Antibody variants against a bacterial four-helix bundle protein

Target, a bacterial four-helix bundle protein (residues unprefixed): MKTQHPDLAAGGWGRFSLAEQLGNVGSEVSRALHWKNRDPRLFERAMIRALELLDLSIQDPRWRRRLKELARARELLCDAWLGGKEYRTELEDINRYFFNFALAARK

Starting antibody Fv (heavy chain H:, light chain L:, each numbered sequentially): VH: EVQLVQSGAEVKKPGASVKVSCKASGYTFTDHFIHWVRQAPGQGLEWIGGIYPFYSATVYRRKFQGRVTMTADTSTSTVYMELSSLRSEDTAVYYCARLSMENDNDVWGQGTLVTVSS VL: DVQVTQSPSSLSASVGDRVTITCRSSQSLQKRDISNLLSWYLHKPGKAPQLLIYEASKLASGVPDRFSGSGSGTDFTLTISSLQPEDFATYYCMQTFSRPWTFGQGTKVEIK

Co-folded model of the target and the binder:
């Protein structure tokens, strides 16, 4: 399966723990919060970057048993980005979800 | 060459649904939004919504929410727009277009006439 | 939602005339360093809309330089310096600053 970030998929991302991976996703969500209502282009770039990183985690075979949780997070990010589904999620709530999800993944 | 090629004209009765296809070529299909815009006879242009194919992430104009569904098939580089519960005022030419916020390099399909009549 | 309103709704003009069309946005389309996300389109029956101007003032590829755009924030203008026979069409502004994306109601430029 092709990835949008072949350099990271080739080695760098797979060396991170789940908490580290989700911390990086959360950093992009925080950047999106910063740009929300300020610069729509930078908001969109940050949201796409967050989704790209999350997809690398979804493709990581170590998290096979966590795929439902990661897929839900992906849906929430898409909804926060575009608002196209019935469910409406505030970006602040997404940031909290990643924090709680990352805490749950600590071992 | 970047192209968007749409399916042919449709004639439908009120209450039916229509599904219009938009096949993309000449670029990386998954990396760009495809938007849908319509023009009813004697009316202006109206944005319906868009889809980001890689994530199947959609946004719809509020007045179409609940009646429109946009999907993408990455294996055929095709997006679909389905509009249900058709009314006579849905008679229009429907365009798909590759647009961005900058809108500096747009590409439009040729348009699909959808006619809703008894 | 951001609304854009064009003026006039229609006009009659002759070949060679200078034509101006205005577009007013309900909210500013410019913040700090970002470009004004406002486009102008030409539309003829039976054809797809044709991009003329993007980011308020940038001329699209292949568009003649008799077309120009100006303005910022809430007030934008499309100018055709010398109207040609192929320019009789309906013109639309469109904002891409905020979803839902919205078009102006259109300005029909007709032969006098």
């Amino acid at each position: 399966m092709k990835t949008q970030h072949p350099d990271l998929a080739a080695g760098g991302w797979g060396r991170f723990s789940l908490a580290e991976q989700l911390g990086n996703v959360g950093s992009e969500v925080s950047r999106a919060l910063h740009w929300k209502n300020r610069d729509p282009r930078l908001f969109e770039r940050a949201m796409i970057r967050a989704l790209e990183l999350l997809d690398l985690s979804i493709q990581d075979p170590r998290w096979r048993r966590r795929l439902k949780e990661l897929a839900r997070a992906r849906e929430l990010l898409c909804d926060a980005w575009l608002g196209g589904k019935e469910y409406r999620t505030e970006l602040e709530d997404i940031n909290r979800y990643f924090f709680n999800f990352a805490l749950a993944a600590r071992k | 060459e970047v192209q968007l090629v749409q399916s042919g004209a449709e004639v439908k009765k009120p209450g039916a649904s229509v599904k219009v296809s938009c096949k993309a070529s000449g670029y990386t299909f998954t990396d760009h939004f495809i938007h849908w815009v319509r023009q009813a006879p004697g009316q202006g242009l109206e944005w319906i919504g868009g889809i980001y194919p890689f994530y199947s992430a959609t946004v719809y104009r509020r007045k179409f929410q609940g009646r429109v569904t946009m999907t993408a098939d990455t294996s055929t580089s095709t997006v679909y727009m389905e509009l249900s519960s058709l009314r006579s005022e849905d008679t229009a030419v429907y365009y798909c277009a590759r647009l961005s916020m900058e809108n500096d390099n747009d590409v439009w399909g040729q348009g699909t006439l959808v006619t809703v009549s008894s | 939602d951001v609304q854009v309103t064009q003026s006039p709704s229609s006009l009659s003009a002759s070949v060679g005339d200078r034509v101006t069309i205005t577009c007013r946005s309900s909210q500013s389309l410019q913040k700090r360093d970002i470009s004004n996300l406002l486009s102008w389109y030409l539309h003829k029956p039976g054809k797809a809309p044709q991009l003329l101007i993007y980011e308020a003032s940038k001329l699209a590829s292949g568009v003649p330089d008799r077309f120009s755009g100006s303005g910022s924030g809430t007030d934008f203008t499309l100018t055709i310096s010398s109207l040609q026979p192929e320019d009789f069409a309906t013109y639309y502004c469109m904002q891409t600053f905020s979803r839902p994306w919205t078009f102006g109601q259109g300005t029909k430029v007709e032969i006098k």

All structures and effects on binding are computed by a model, not measured.

1. What does H:Y55W + L:R32S do to the starting design? Result: The modelled interface deteriorates. H:Tyr55 in CDR-H2 lies against the target's Leu51, Asp55 and Arg74 and hydrogen-bonds to the Glu52 backbone, while L:Arg32 has no lasting contact. Tryptophan is larger and lacks the hydroxyl, but the variant cannot be placed reliably, so the cause is unclear.

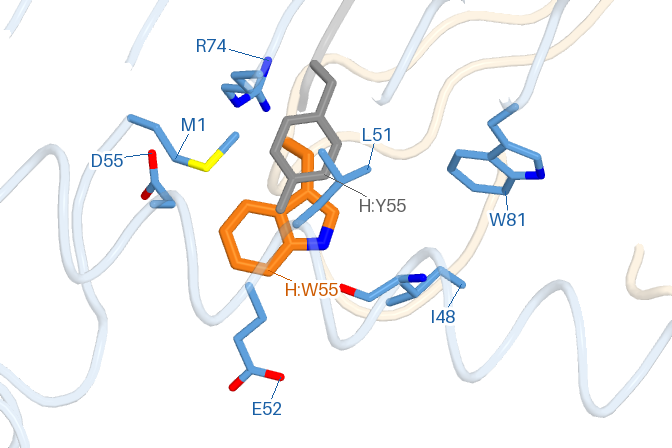
H:Y55W near Leu51, Glu52 and Asp55, with the old side chain gray, the new one orange and target residues blue. Each close-up shows one of several predicted models, with close polar atoms joined by dashes; some don't hold up in repeat predictions, and the text doesn't count them.

2. How does L:S35W + L:R99V fare? Result: Predicted affinity decreases from the start, which remains the best design so far. L:Arg99 in CDR-L3 forms a salt bridge with Glu44 and touches Leu82. Valine cannot pair with that acid, though added bulk at L:Ser35, which has no regular target partner, may also matter.

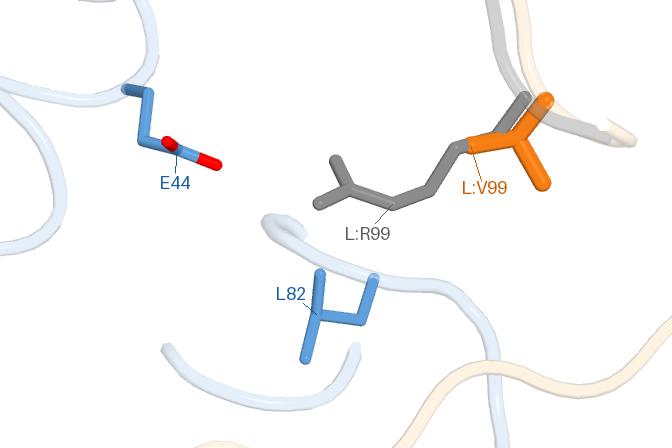
L:R99V beside Glu44 and Leu82, overlaid on the starting pose.

3. What about L:I34Y + L:R99L? Result: This design is predicted to bind more weakly. Leucine keeps some of arginine's hydrocarbon character but offers Glu44 no charge. In CDR-L1, L:Ile34 rests on Asp39 and Arg41, where a tyrosine ring might fit poorly.

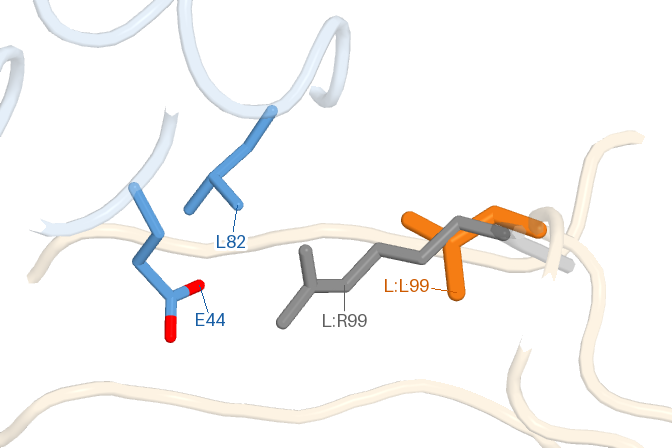
L:R99L with Glu44 and Leu82, set on the starting pose.

4. What happens with H:M101S + L:I34G? Result: The pair is expected to hurt. H:Met101 in CDR-H3 lies across Pro40, Arg41 and Glu44 at the start of a target helix, and L:Ile34 also meets Arg41. Shortening one side chain and removing the other probably strips packing from this patch.

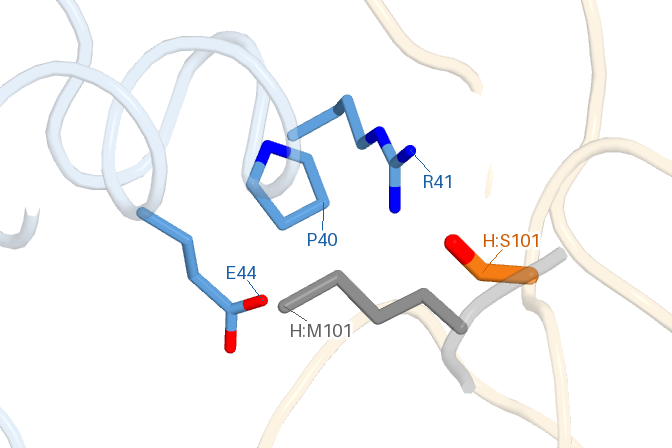
H:M101S beside Pro40, Arg41 and Glu44.

5. How does H:T58Q + H:M101Y compare? Result: It gives a predicted loss against the start. A rigid ring may follow the surface from Pro40 to Glu44 less well than flexible methionine. H:Thr58 only grazes Leu82 and Gly84, but the longer glutamine could contribute too.

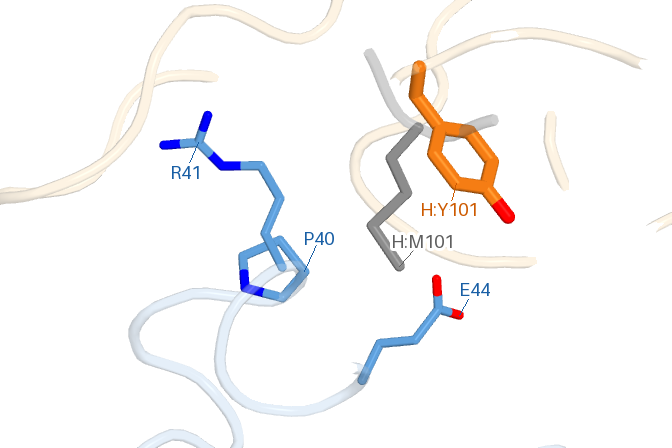
H:M101Y near Pro40, Arg41 and Glu44, overlaid on the starting pose.

6. What comes of H:T30L + H:Y55H? Result: Predicted affinity decreases. H:Thr30 makes no consistent target contact, which puts suspicion on H:Tyr55. The smaller, more polar histidine may cover Leu51 less well.

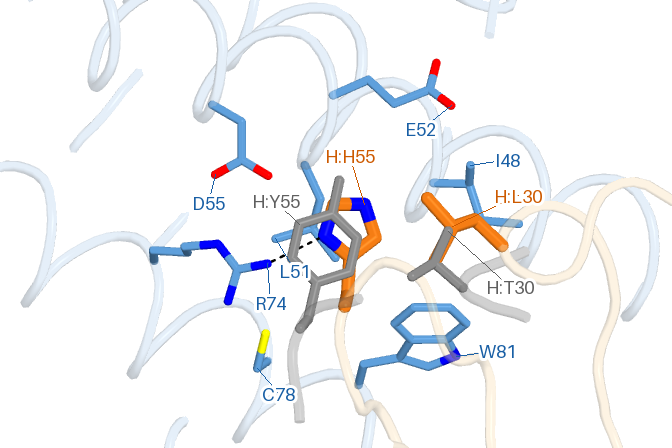
H:T30L + H:Y55H, shown with Leu51, Glu52, Asp55 and Arg74.

7. What is the effect of H:T58S + H:V59L? Result: The modelled interface deteriorates, although both mutations are conservative. H:Val59 sits against Leu82, which H:Thr58 also brushes. Replacing two neighbouring beta-branched residues may alter the strand's shape or its fit to that leucine.

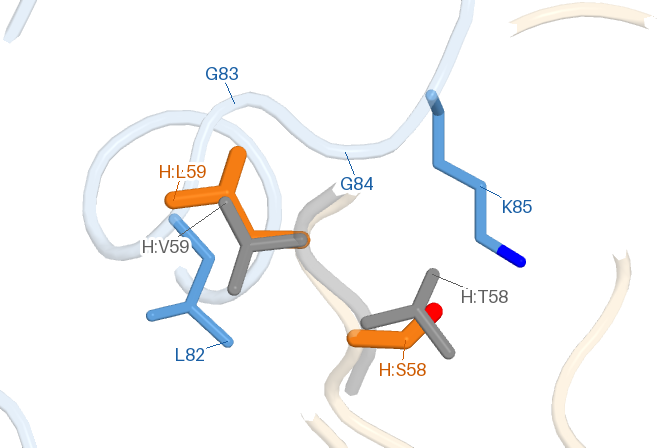
H:T58S + H:V59L near Leu82 and Gly84, set on the starting pose.

8. How does H:Y52V + L:K31D turn out? Result: Weaker binding is predicted. H:Tyr52 leans on Trp81, which valine may struggle to reach. L:Lys31 touches Arg38 and hydrogen-bonds to the Asn37 backbone; aspartate is shorter, reverses the charge and could be repelled by nearby Asp39.

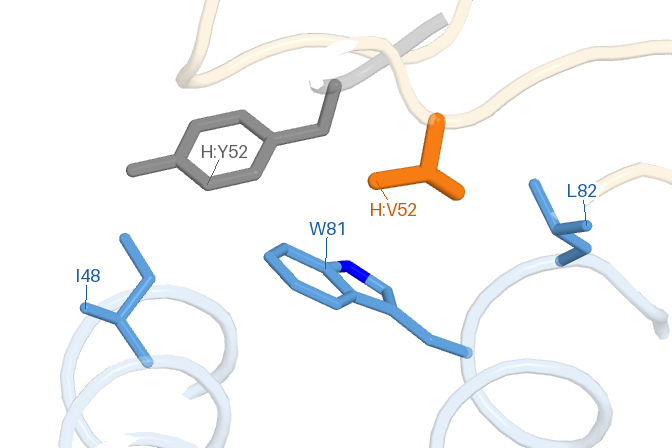
H:Y52V beside Ile48, Trp81 and Leu82.

9. What does H:F54Y + H:M101D do? Result: It brings a predicted loss. Aspartate would put a negative charge near Glu44 while giving up methionine's nonpolar packing. H:Phe54 only skims Gln4, Asp55 and Arg74, and the effect of its added hydroxyl cannot be separated out.

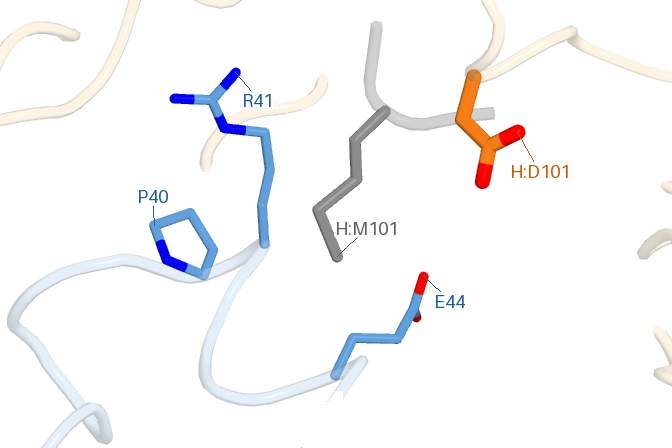
H:M101D with Pro40, Arg41 and Glu44, overlaid on the starting pose.

10. And H:Y52F + L:S35D? Result: These mutations are expected to hurt. Phenylalanine keeps the ring that meets Trp81, and L:Ser35 has no stable contact to lose, so the contacts do not explain this outcome.

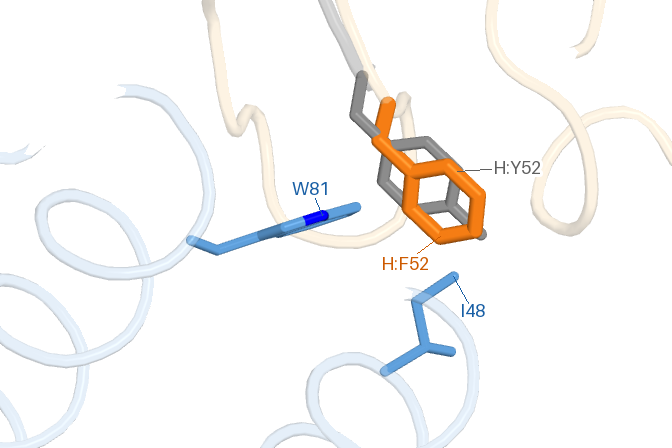
H:Y52F beside Ile48 and Trp81.

11. How does H:T30F + L:R99K fare? Result: Predicted affinity decreases. Lysine keeps the positive charge but may not reproduce the reach and geometry of arginine's bridge to Glu44. The exposed bulk of a phenylalanine replacing H:Thr30 is another possible cause.

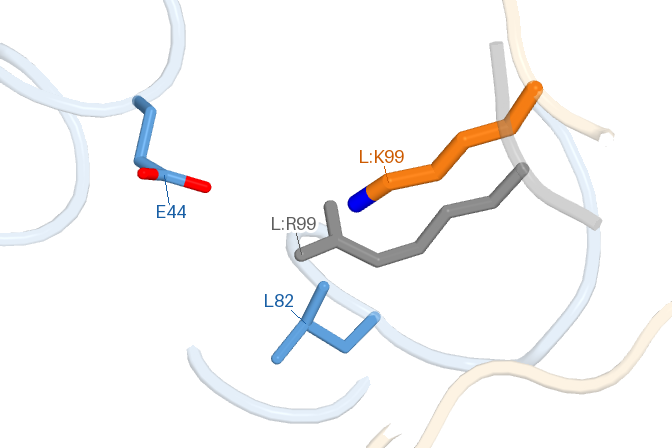
L:R99K near Glu44 and Leu82.

12. What follows from H:E102D + L:S35G? Result: The design is predicted to bind more weakly. H:Glu102 in CDR-H3 lies along Arg41 and forms a salt bridge with it. Aspartate, one carbon shorter, may reach less well, while glycine could loosen CDR-L1.

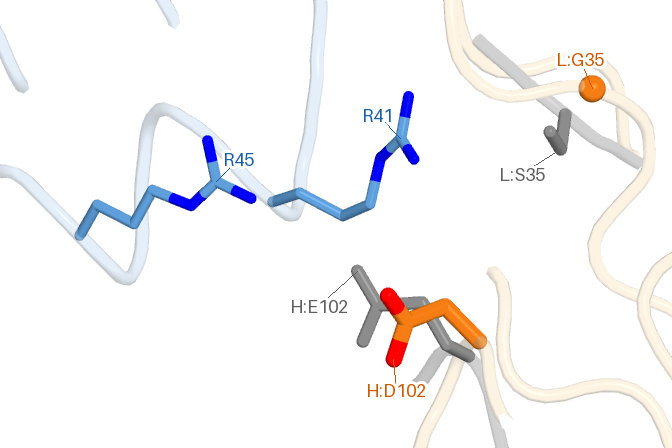
H:E102D + L:S35G with Arg41 and Arg45, set on the starting pose.

13. What about H:F33M + H:Y55R? Result: The modelled interface deteriorates relative to the start. Two aromatic rings go at once: H:Phe33 in CDR-H1, which covers Trp81 and Leu82, and H:Tyr55. The new arginine could also be repelled by the target's Arg74.

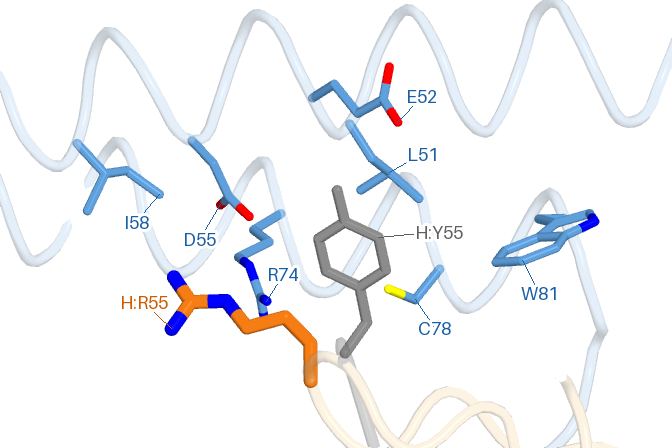
H:Y55R near Leu51, Asp55 and Arg74, overlaid on the starting pose.

14. What happens with H:F54R + L:K31I? Result: There is a large predicted gain, making this the best design so far, and both mutations carry forward. Where L:Lys31 met Asn37 and Arg38, L:Ile31 settles against Asp39, Pro40 and Arg41. Nearby, L:Leu37 now reaches Arg41 and H:Glu102 gains a salt bridge with Arg45, while L:Ile34 leaves Asp39. H:Arg54 makes only glancing contacts, as the phenylalanine did, now with Met1 and Arg74. This suggests that nonpolar packing on the proline ring and arginine stem drives the gain, though neither mutation is tested alone.

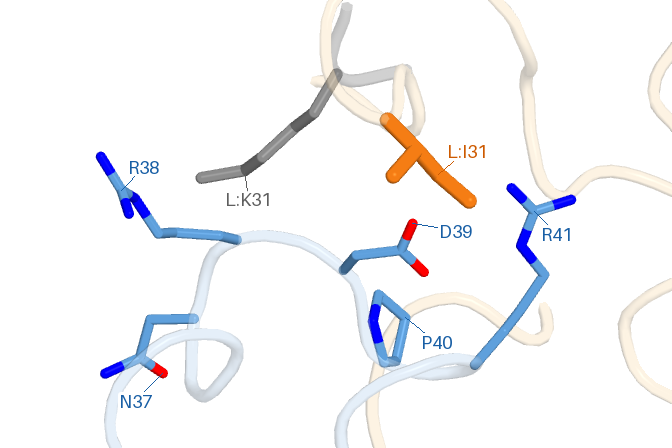
L:K31I beside the target stretch from Asn37 to Arg41.

15. What does H:Y55W + L:R32S do on this new background? Result: Predicted affinity increases, and both mutations join the best design so far. Beforehand, H:Tyr55 touches Leu51, Arg74 and Cys78. H:Trp55 spreads over Ile48, Leu51, Glu52, Asp55 and Trp81 and hydrogen-bonds to Asp55; a broad ring with an NH donor plausibly suits this partly nonpolar, partly acidic surface. L:Ser32 gives up the contact L:Arg32 had acquired with the target's Trp35. The same pair gives a predicted loss in design 1, so its effect depends on the mutations of design 14, perhaps because they seat the antibody differently.

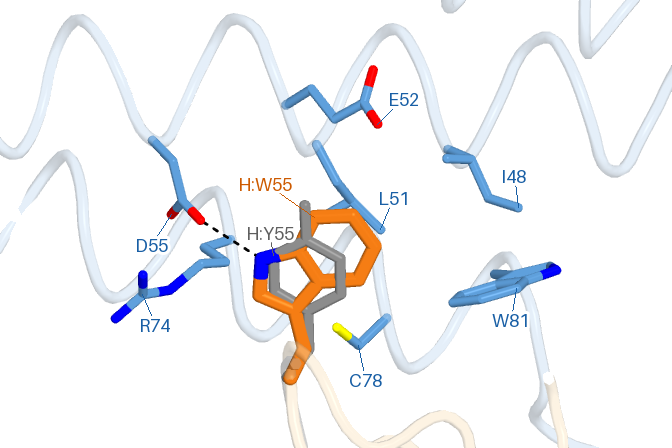
H:Y55W among Ile48, Leu51, Glu52, Asp55 and Trp81.

16. How does H:D31F + L:F97V compare? Result: It is predicted to bind far more weakly than the best design so far. L:Phe97 in CDR-L3 rests on Pro40, and valine probably cannot replace that ring-on-ring packing. H:Asp31, hydrogen-bonded to Gln4 at the start, has no persistent contact by now. With no reliable placement for the variant, either mutation could be responsible.

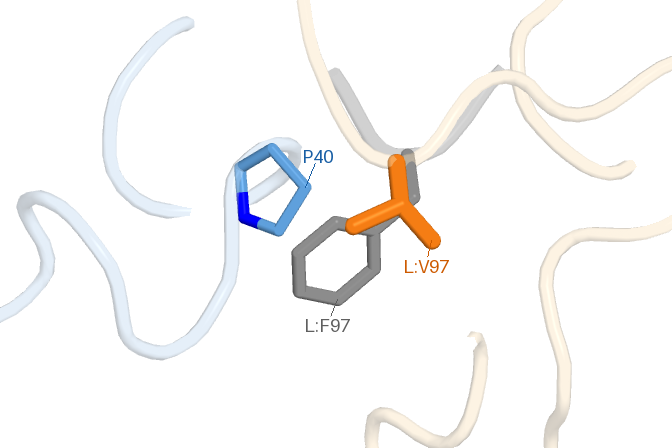
L:F97V beside Pro40, overlaid on the preceding design's pose.

The best overall is design 15, which carries H:F54R + H:Y55W + L:K31I + L:R32S and is predicted to bind far more tightly than the start, with a confidently modelled interface: VH: EVQLVQSGAEVKKPGASVKVSCKASGYTFTDHFIHWVRQAPGQGLEWIGGIYPRWSATVYRRKFQGRVTMTADTSTSTVYMELSSLRSEDTAVYYCARLSMENDNDVWGQGTLVTVSS VL: DVQVTQSPSSLSASVGDRVTITCRSSQSLQISDISNLLSWYLHKPGKAPQLLIYEASKLASGVPDRFSGSGSGTDFTLTISSLQPEDFATYYCMQTFSRPWTFGQGTKVEIK

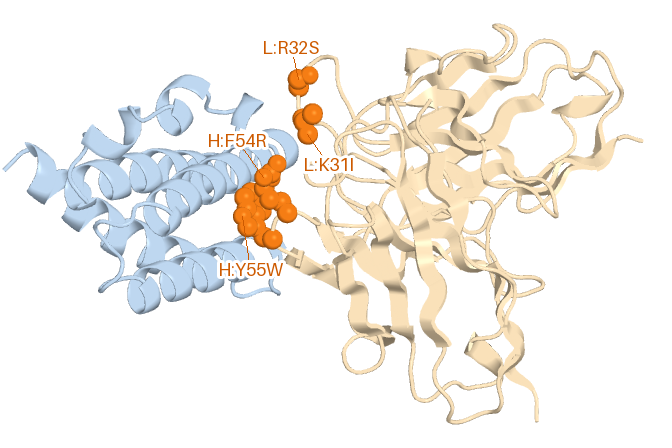
The final complex, with the target pale blue, the antibody pale orange and the mutated side chains as orange spheres.

The predictions favor a binder that covers two target patches. On the helical surface around Ile48, Leu51, Trp81 and Leu82, they favor the aromatic H:Phe33, H:Tyr52 and H:Trp55, supported by the small nonpolar H:Ala57 and H:Val59, with H:Arg54 touching Met1 at the edge. Tryptophan is favored only with H:Arg54 and L:Ile31 already present.

Around Pro40 and Arg41, they favor nonpolar packing from H:Met101, L:Ile31, L:Leu37 and L:Phe97, flanked by two long charged side chains: H:Glu102 for Arg45 and L:Arg99 for Glu44.

They argue against shrinking the aromatic residues that carry the interface, replacing H:Met101 with a short polar residue or a ring, and shortening or neutralizing the salt-bridge partners. Because every design changes two residues, each single-position preference remains an inference.